User: The target is a putative pre-16S rRNA nuclease from an unclassified member of candidate division Zixibacteria: MGRIMGLDLGDVRVGIAISDESRFLASGYGFVEYRGYNDLIKKIINIARKEEVDKIVVGLPLNMDGSKGPQAAKAEKIALLLKQKSGLAANLIDERLSTVEASRQLHAGGKKAQKGLVDMVSATVILQAFLDGQKD

The starting design is a 71-residue minibinder: DDELKKAVVALAKIMIKHAKISIPDEKEREKLIKELEDILKSVPDMDEDEAESMVKTLARKMKSLQKQAAN

The predicted pose of the binder on its target:
Amino acid sequence: MGRIMGLDLGDVRVGIAISDESRFLASGYGFVEYRGYNDLIKKIINIARKEEVDKIVVGLPLNMDGSKGPQAAKAEKIALLLKQKSGLAANLIDERLSTVEASRQLHAGGKKAQKGLVDMVSATVILQAFLDGQKD
Amino acid sequence: DDELKKAVVALAKIMIKHAKISIPDEKEREKLIKELEDILKSVPDMDEDEAESMVKTLARKMKSLQKQAAN
Repeated sequence: MGRIMGLDLGDVRVGIAISDESRFLASGYGFVEYRGYNDLIKKIINIARKEEVDKIVVGLPLNMDGSKGPQAAKAEKIALLLKQKSGLAANLIDERLSTVEASRQLHAGGKKAQKGLVDMVSATVILQAFLDGQKD
Repeated sequence: DDELKKAVVALAKIMIKHAKISIPDEKEREKLIKELEDILKSVPDMDEDEAESMVKTLARKMKSLQKQAAN
């Protein structure tokens, strides 16, 4: 029985959360820094294999009008590359939904020294919203 | 420091919601919920170091709760 991984993609960091095997509760795994898409994909796949993940969900930061900005296009490309390179399902989660609104508010401020922890919590919120939505 | 405080709030709220569902022992459940509600009340008074420490503490508690749900 595989776990689900949630990702909050930033320009230079990704926040990571991982569910239990029953896919009920998310917890923060951590964050990683990366340079470029190949480095990111390699790091994520290594963690997914170590943690026995069989599905990845990625936050999709659409503009409020539903259009795709650069960050949304990046999330779509990363989800596609993860699927291609790992063979795992890779789903996108619309961050405009009220259930992920906390993730959007976490990223509204400026940079702080502890941004990696904020990225991890944002991934936890994204993943938990996905898990909660799978129940009825 | 606002980002860290928002992170504390987000984690605490998730844990409260899922403690009500996932912890069968009423005494343990009520104790955890009370602790988390007290943490939420203290957030406005936290400084940056306190909020960072609390994010780490709540992340560890959430992982522990995750293990309990698996059992």

How does it sit?

Expert: It lies with helices 1 and 3 against the target. Nothing here comes from an assay; structures and binding effects alike are a model's predictions.

On helix 1, binder A7, L11 and I14 cover target V121 and V125, while binder K17 and H18 reach target D132. On helix 3, binder E52, V55 and K56 surround target L117, and binder Q66 hydrogen-bonds to target S27 and the backbone of I18 and L25. The helices flank a hydrophobic patch at target F24 and L25.

User: What happens with binder mutations L to I at position 11, H to T at 18, L to I at 65 and Q to A at 66?

Expert: Predicted affinity falls sharply, so the starting design remains the incumbent, the best so far. The mutant cannot be placed reliably. Alanine lacks glutamine's hydrogen-bonding amide, and the other replacements are beta-branched, which can suit helices less well, but no single mutation can be blamed.

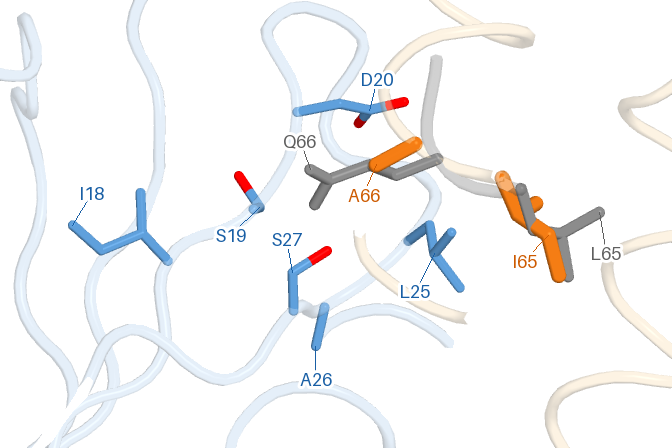
Q to A at position 66 and L to I at 65 near target L25 and S27, with old side chains gray, new ones orange and target residues blue. The close-ups each come from a single predicted structure, whose polar contacts are dashed; some don't hold up in repeat predictions, and the text doesn't count them.

User: And E to Q at position 3, A to F at 7, E to L at 48 and V to A at 55?

Expert: This set is predicted to diminish binding and is dropped. The pose changes: binder residue 7 leaves target V121 for T99, S103, L106 and V125, and binder residue 55 trades target L117 for L106. Binder Q3 leaves target G109, and binder L48 has no lasting partner. Phenylalanine may be too bulky for the original fit.

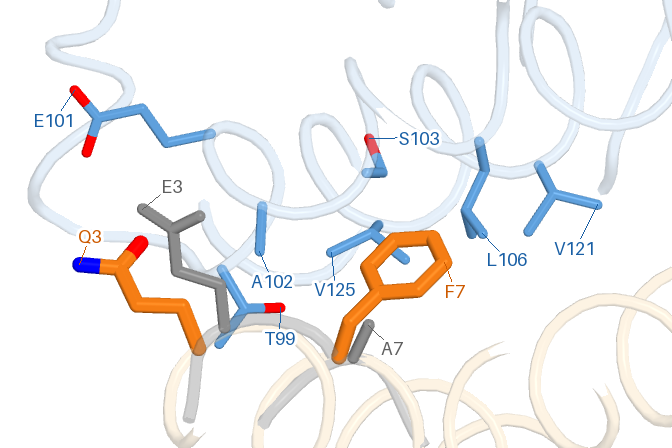
E to Q at position 3 and A to F at 7 near target T99, L106 and V121, with the old binder overlaid on the new pose.

User: What about L to M at position 65?

Expert: It is predicted to be neutral, and leucine stays. Either hydrophobic side chain rests against target L25, though binder E3 loses touch with target G109.

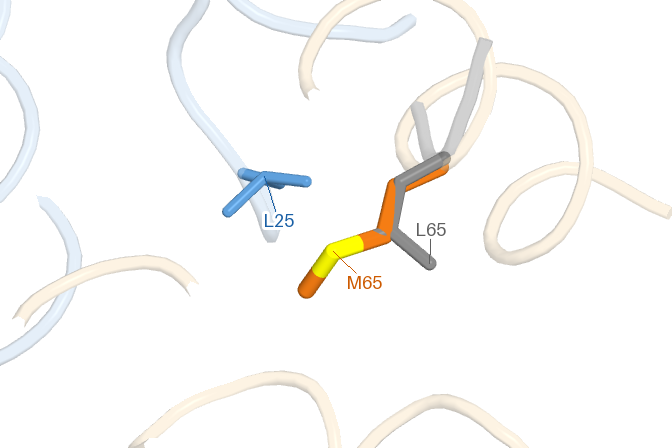
L to M at position 65 beside target L25.

User: H to K at position 18?

Expert: Predicted affinity holds level, leaving the incumbent in place. Lysine keeps histidine's packing against target F24, L25 and Q128, and exchanges hydrogen bonds to Q128 and D132 for a salt bridge to D132, apparently an even trade.

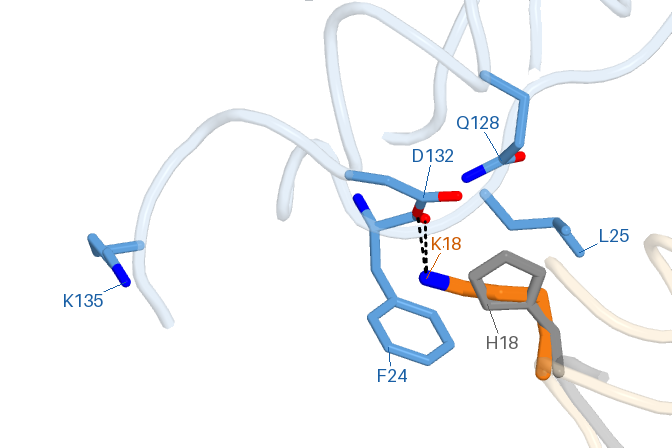
H to K at position 18 among target F24, L25, Q128 and D132.

User: How does A to N at position 59 fare?

Expert: It is predicted to boost binding, and this mutant becomes the incumbent. On helix 3, alanine only grazes target M120. Asparagine packs against target M120 and G28 and hydrogen-bonds to the G28 backbone, while binder Q66 gains packing against target S27. Glycine leaves its backbone accessible, which probably suits a small amide.

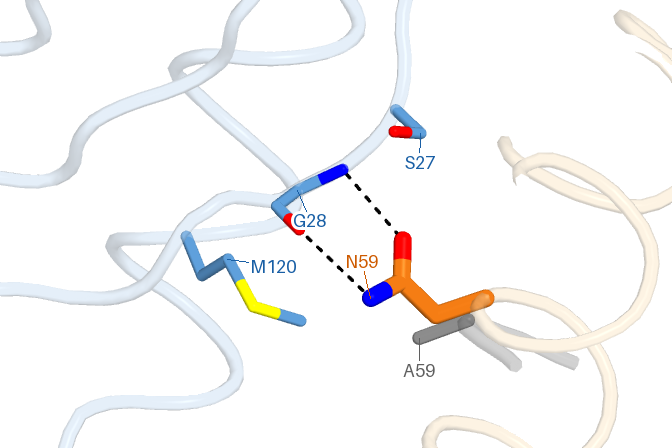
A to N at position 59 near target S27, G28 and M120.

User: What of L to S at position 11, I to V at 14, K to R at 17 and M to F at 62?

Expert: Together they are predicted to destabilize the complex greatly, so none is kept. The smaller binder residues 11 and 14 give up their packing on target V121, T124, V125 and Q128. Binder R17 retains the salt bridge, binder F62 shifts from target L25 to A26 and S27, and binder I21 loses target F24. Lost hydrophobic coverage is a plausible cause.

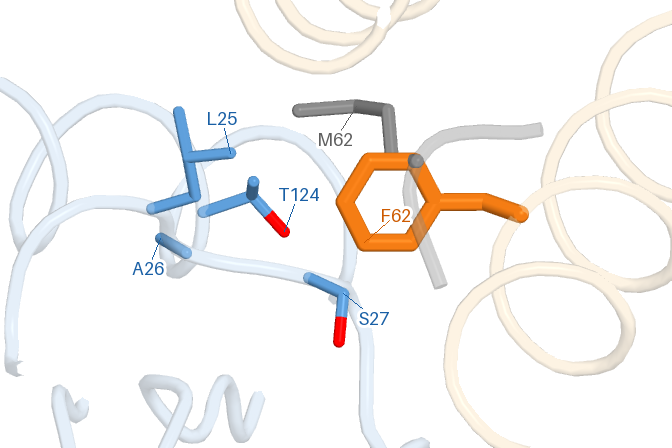
M to F at position 62 near target L25, A26 and S27.

User: And D to S at position 1, A to S at 7, H to K at 18 and S to G at 22?

Expert: This mutant is predicted to bind more tightly and becomes the incumbent, with all four carried forward. Binder residue 1 remains free, 7 still meets target V121, and 22 still brushes target F24. Binder K18 bridges to target D132, but that mutation alone is predicted to be neutral in the starting design. The contacts leave the gain unexplained.

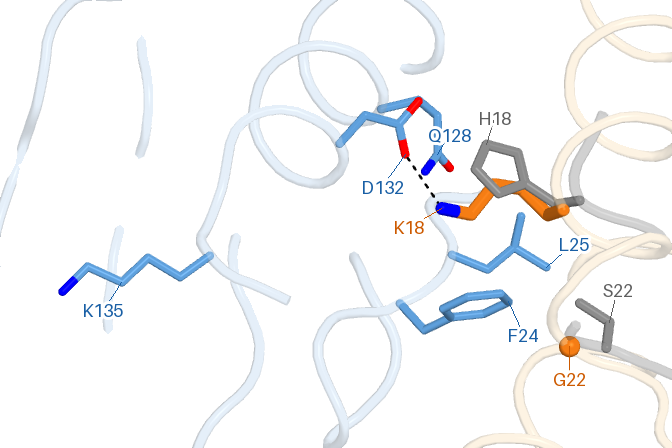
H to K at position 18 and S to G at 22 near target F24, L25 and D132.

User: N to W at position 59?

Expert: Predicted affinity falls, and asparagine stays. Tryptophan preserves the contacts with target G28 and M120, backbone hydrogen bond included, but binder Q66 loses its bond to target S27. The large ring may disturb this neighboring site.

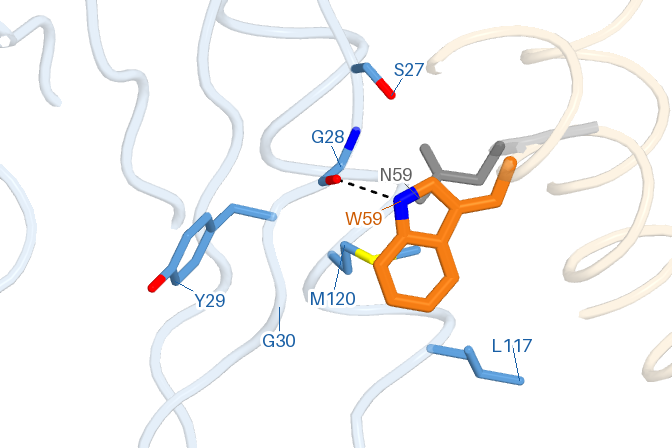
N to W at position 59 near target S27, G28 and M120.

User: How about S to G at position 1, K to Y at 18, E to I at 48 and K to Y at 63?

Expert: The combination is predicted to be deleterious and is set aside. Binder Y18 keeps target F24 and L25 but loses Q128 and the D132 salt bridge. That may outweigh new packing of binder I48 on target Q114 and binder L4 on target V118. Positions 1 and 63 make little or no contact either way.

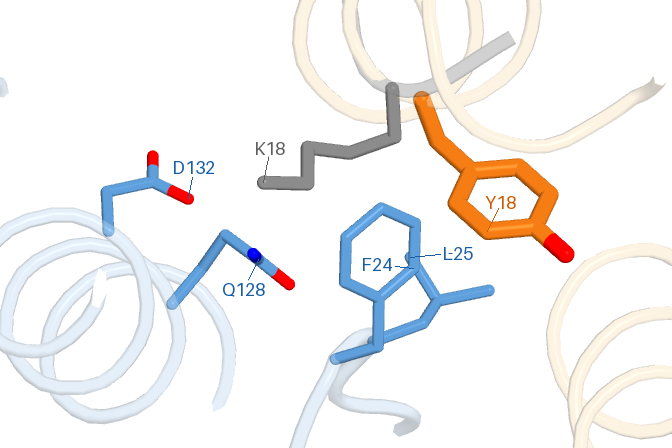
K to Y at position 18 among target F24, L25, Q128 and D132.

User: A to E at position 69?

Expert: Predicted binding is essentially unchanged, so alanine remains. Near the end of helix 3, a backbone hydrogen bond to target S22 gives way to glancing contacts with D20, S22 and F24. A new hydrogen bond from binder E48 to target Q114 may compensate.

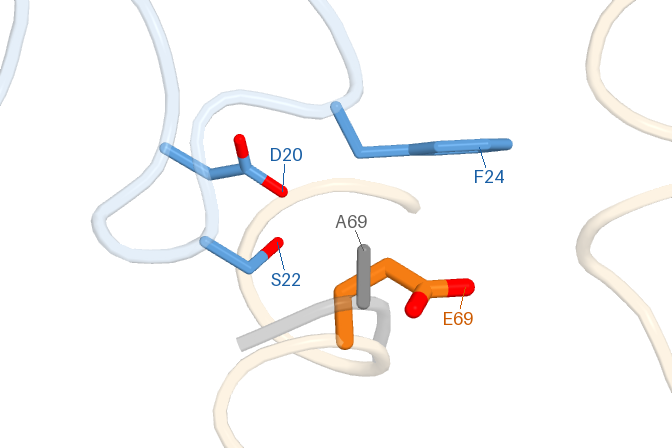
A to E at position 69 near target D20, S22 and F24.

User: What about D to G at position 2, E to D at 48, M to I at 62 and A to V at 69?

Expert: They are predicted to be neutral together, and the incumbent stands. Binder I62 keeps target L25 and adds S27, while binder V69 swaps the backbone hydrogen bond for packing on target F24. Positions 2 and 48 hardly engage. Binder D49 gains a salt bridge to target K111, so added contacts need not raise predicted affinity.

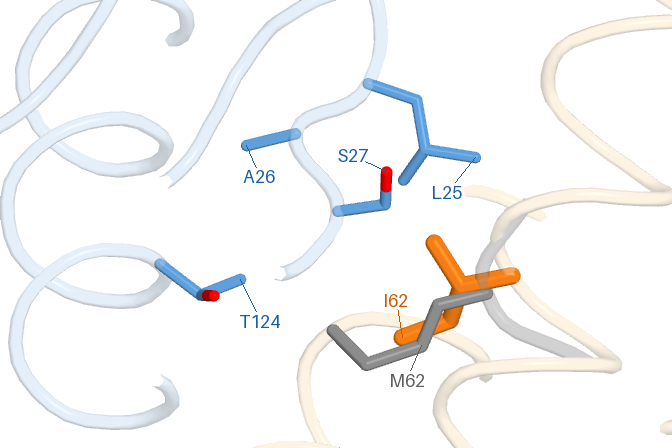
M to I at position 62 near target L25 and S27.

User: K to N at position 6?

Expert: Predicted affinity barely moves, and lysine is retained. The shorter asparagine loses this helix 1 contact with target L106, suggesting that it is dispensable.

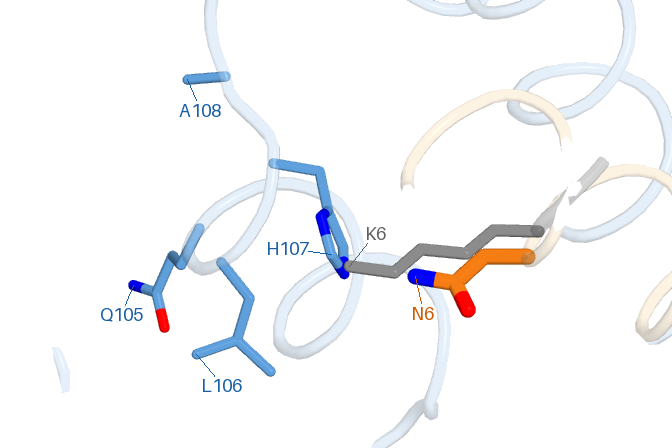
K to N at position 6 near target L106.

User: N to H at position 59?

Expert: This mutant is predicted to bind more weakly and is discarded. Histidine keeps the hydrogen bond and packing at target G28, along with M120. Binder L4 gains target V118, but binder Q66 loses packing on target L25. As with tryptophan, a ring here seems to unsettle that glutamine.

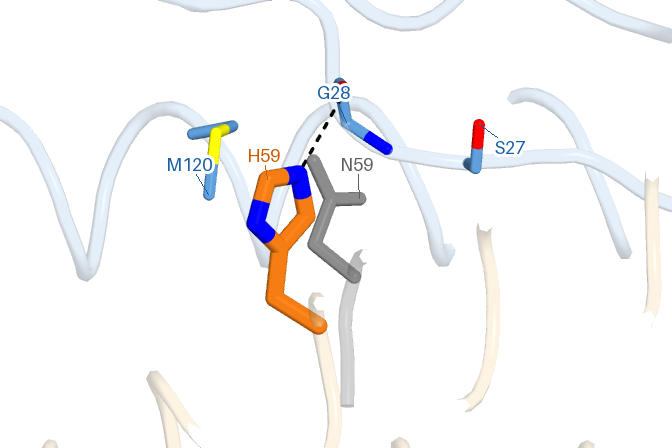
N to H at position 59 near target S27, G28 and M120.

User: I to V at position 21?

Expert: The mutation is predicted to be neutral and is not adopted. Valine still reaches target F24 from helix 1, so a slightly smaller hydrophobic group appears sufficient.

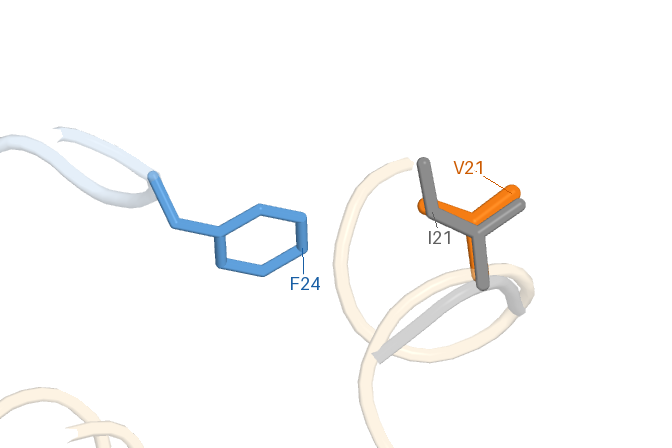
I to V at position 21 beside target F24.

User: E to N at position 3?

Expert: The mutant is predicted to bind about as tightly, so glutamate stays. Both residues touch target V118, and asparagine replaces packing on target L106 with a hydrogen bond to its backbone, perhaps of similar value.

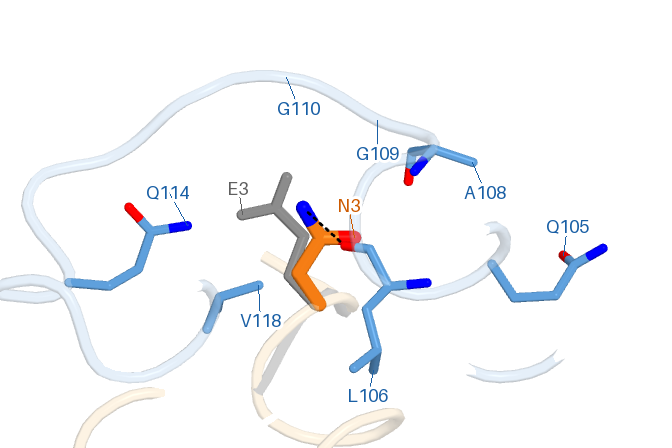
E to N at position 3 near target L106 and V118.

User: And D to V at position 2, E to Y at 3, S to T at 7 and I to F at 14?

Expert: These are predicted to diminish binding severely, and the incumbent holds. No dependable pose emerges, so the new contacts are unknown. Binder positions 3, 7 and 14 normally meet target L106, V118, V121, V125 and Q128, and enlarging them together may keep helix 1 from seating.

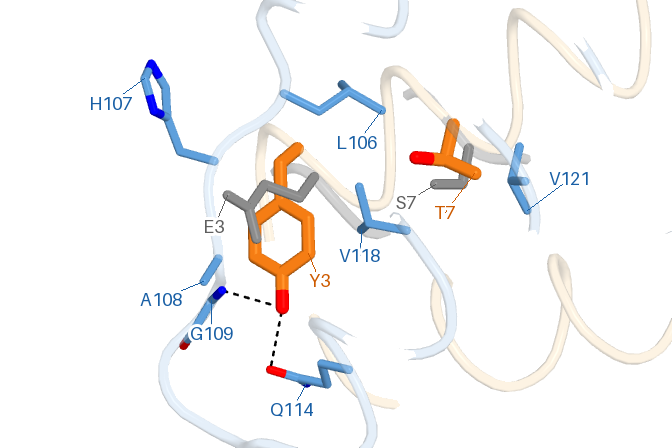
E to Y at position 3 and S to T at 7 near target L106, V118 and V121.

User: K to R at position 17?

Expert: Predicted affinity is steady, and lysine remains. Both form a salt bridge with target D132, so either positive side chain seems to serve.

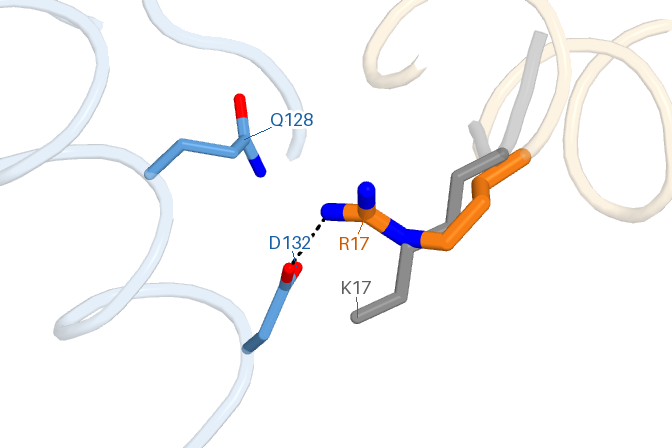
K to R at position 17 near target Q128 and D132.

User: M to Y at position 62?

Expert: It is predicted to destabilize the complex, so methionine stays. Tyrosine keeps target L25 and adds A26 and S27, so lost contacts do not explain this. A rigid ring may fit poorly here, consistent with the mutant containing F62, although that one has other mutations.

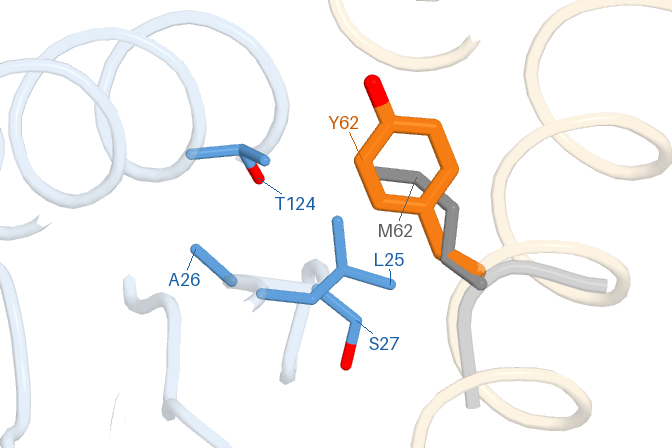
M to Y at position 62 near target L25, A26 and S27.

User: G to M at position 22?

Expert: This is predicted to be neutral, and glycine is kept. Where glycine only skims target F24, methionine lies against F24 and L25. Binder L4 and E48 also gain packing, yet these peripheral additions seem to matter little.

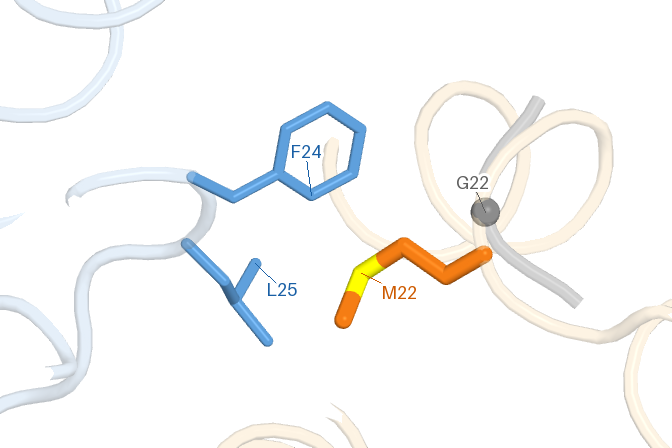
G to M at position 22 beside target F24 and L25.

User: Which design comes out best?

Expert: The best combines D to S at position 1, A to S at 7, H to K at 18, S to G at 22 and A to N at 59: SDELKKSVVALAKIMIKKAKIGIPDEKEREKLIKELEDILKSVPDMDEDEAESMVKTLNRKMKSLQKQAAN

It is predicted to bind far more tightly than the start, with a confidently modelled interface.

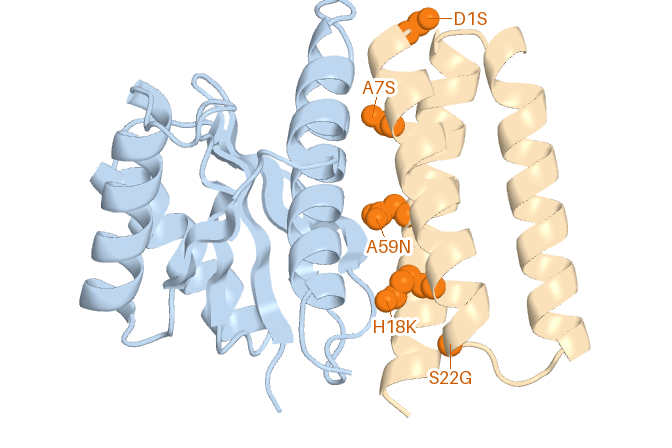
The whole final complex, with the target pale blue, the binder pale orange and side chains that differ from the start as orange spheres.

User: What does this target want from a binder?

Expert: On helix 1, the predictions favor a small residue at 7 and aliphatic ones at 11 and 14 against target V121, T124 and V125, though this rests on combined mutations. Target D132 suits lysine or arginine at binder 17 and lysine or histidine at 18. Target F24 and L25 suit nonaromatic hydrophobic side chains at binder 21, 62 and 65.

On helix 3, the clearest predicted gain is asparagine at 59, bonding to the target G28 backbone while binder Q66 keeps its hydrogen bonds around target L25 and S27. Binder positions 3, 6, 22 and 69 tolerate some change. The predictions disfavor rings at 59 and 62 and, less certainly, bulk at 7 and 14, smaller residues at 11 and 14, and removing the polar contacts at 18 and 66.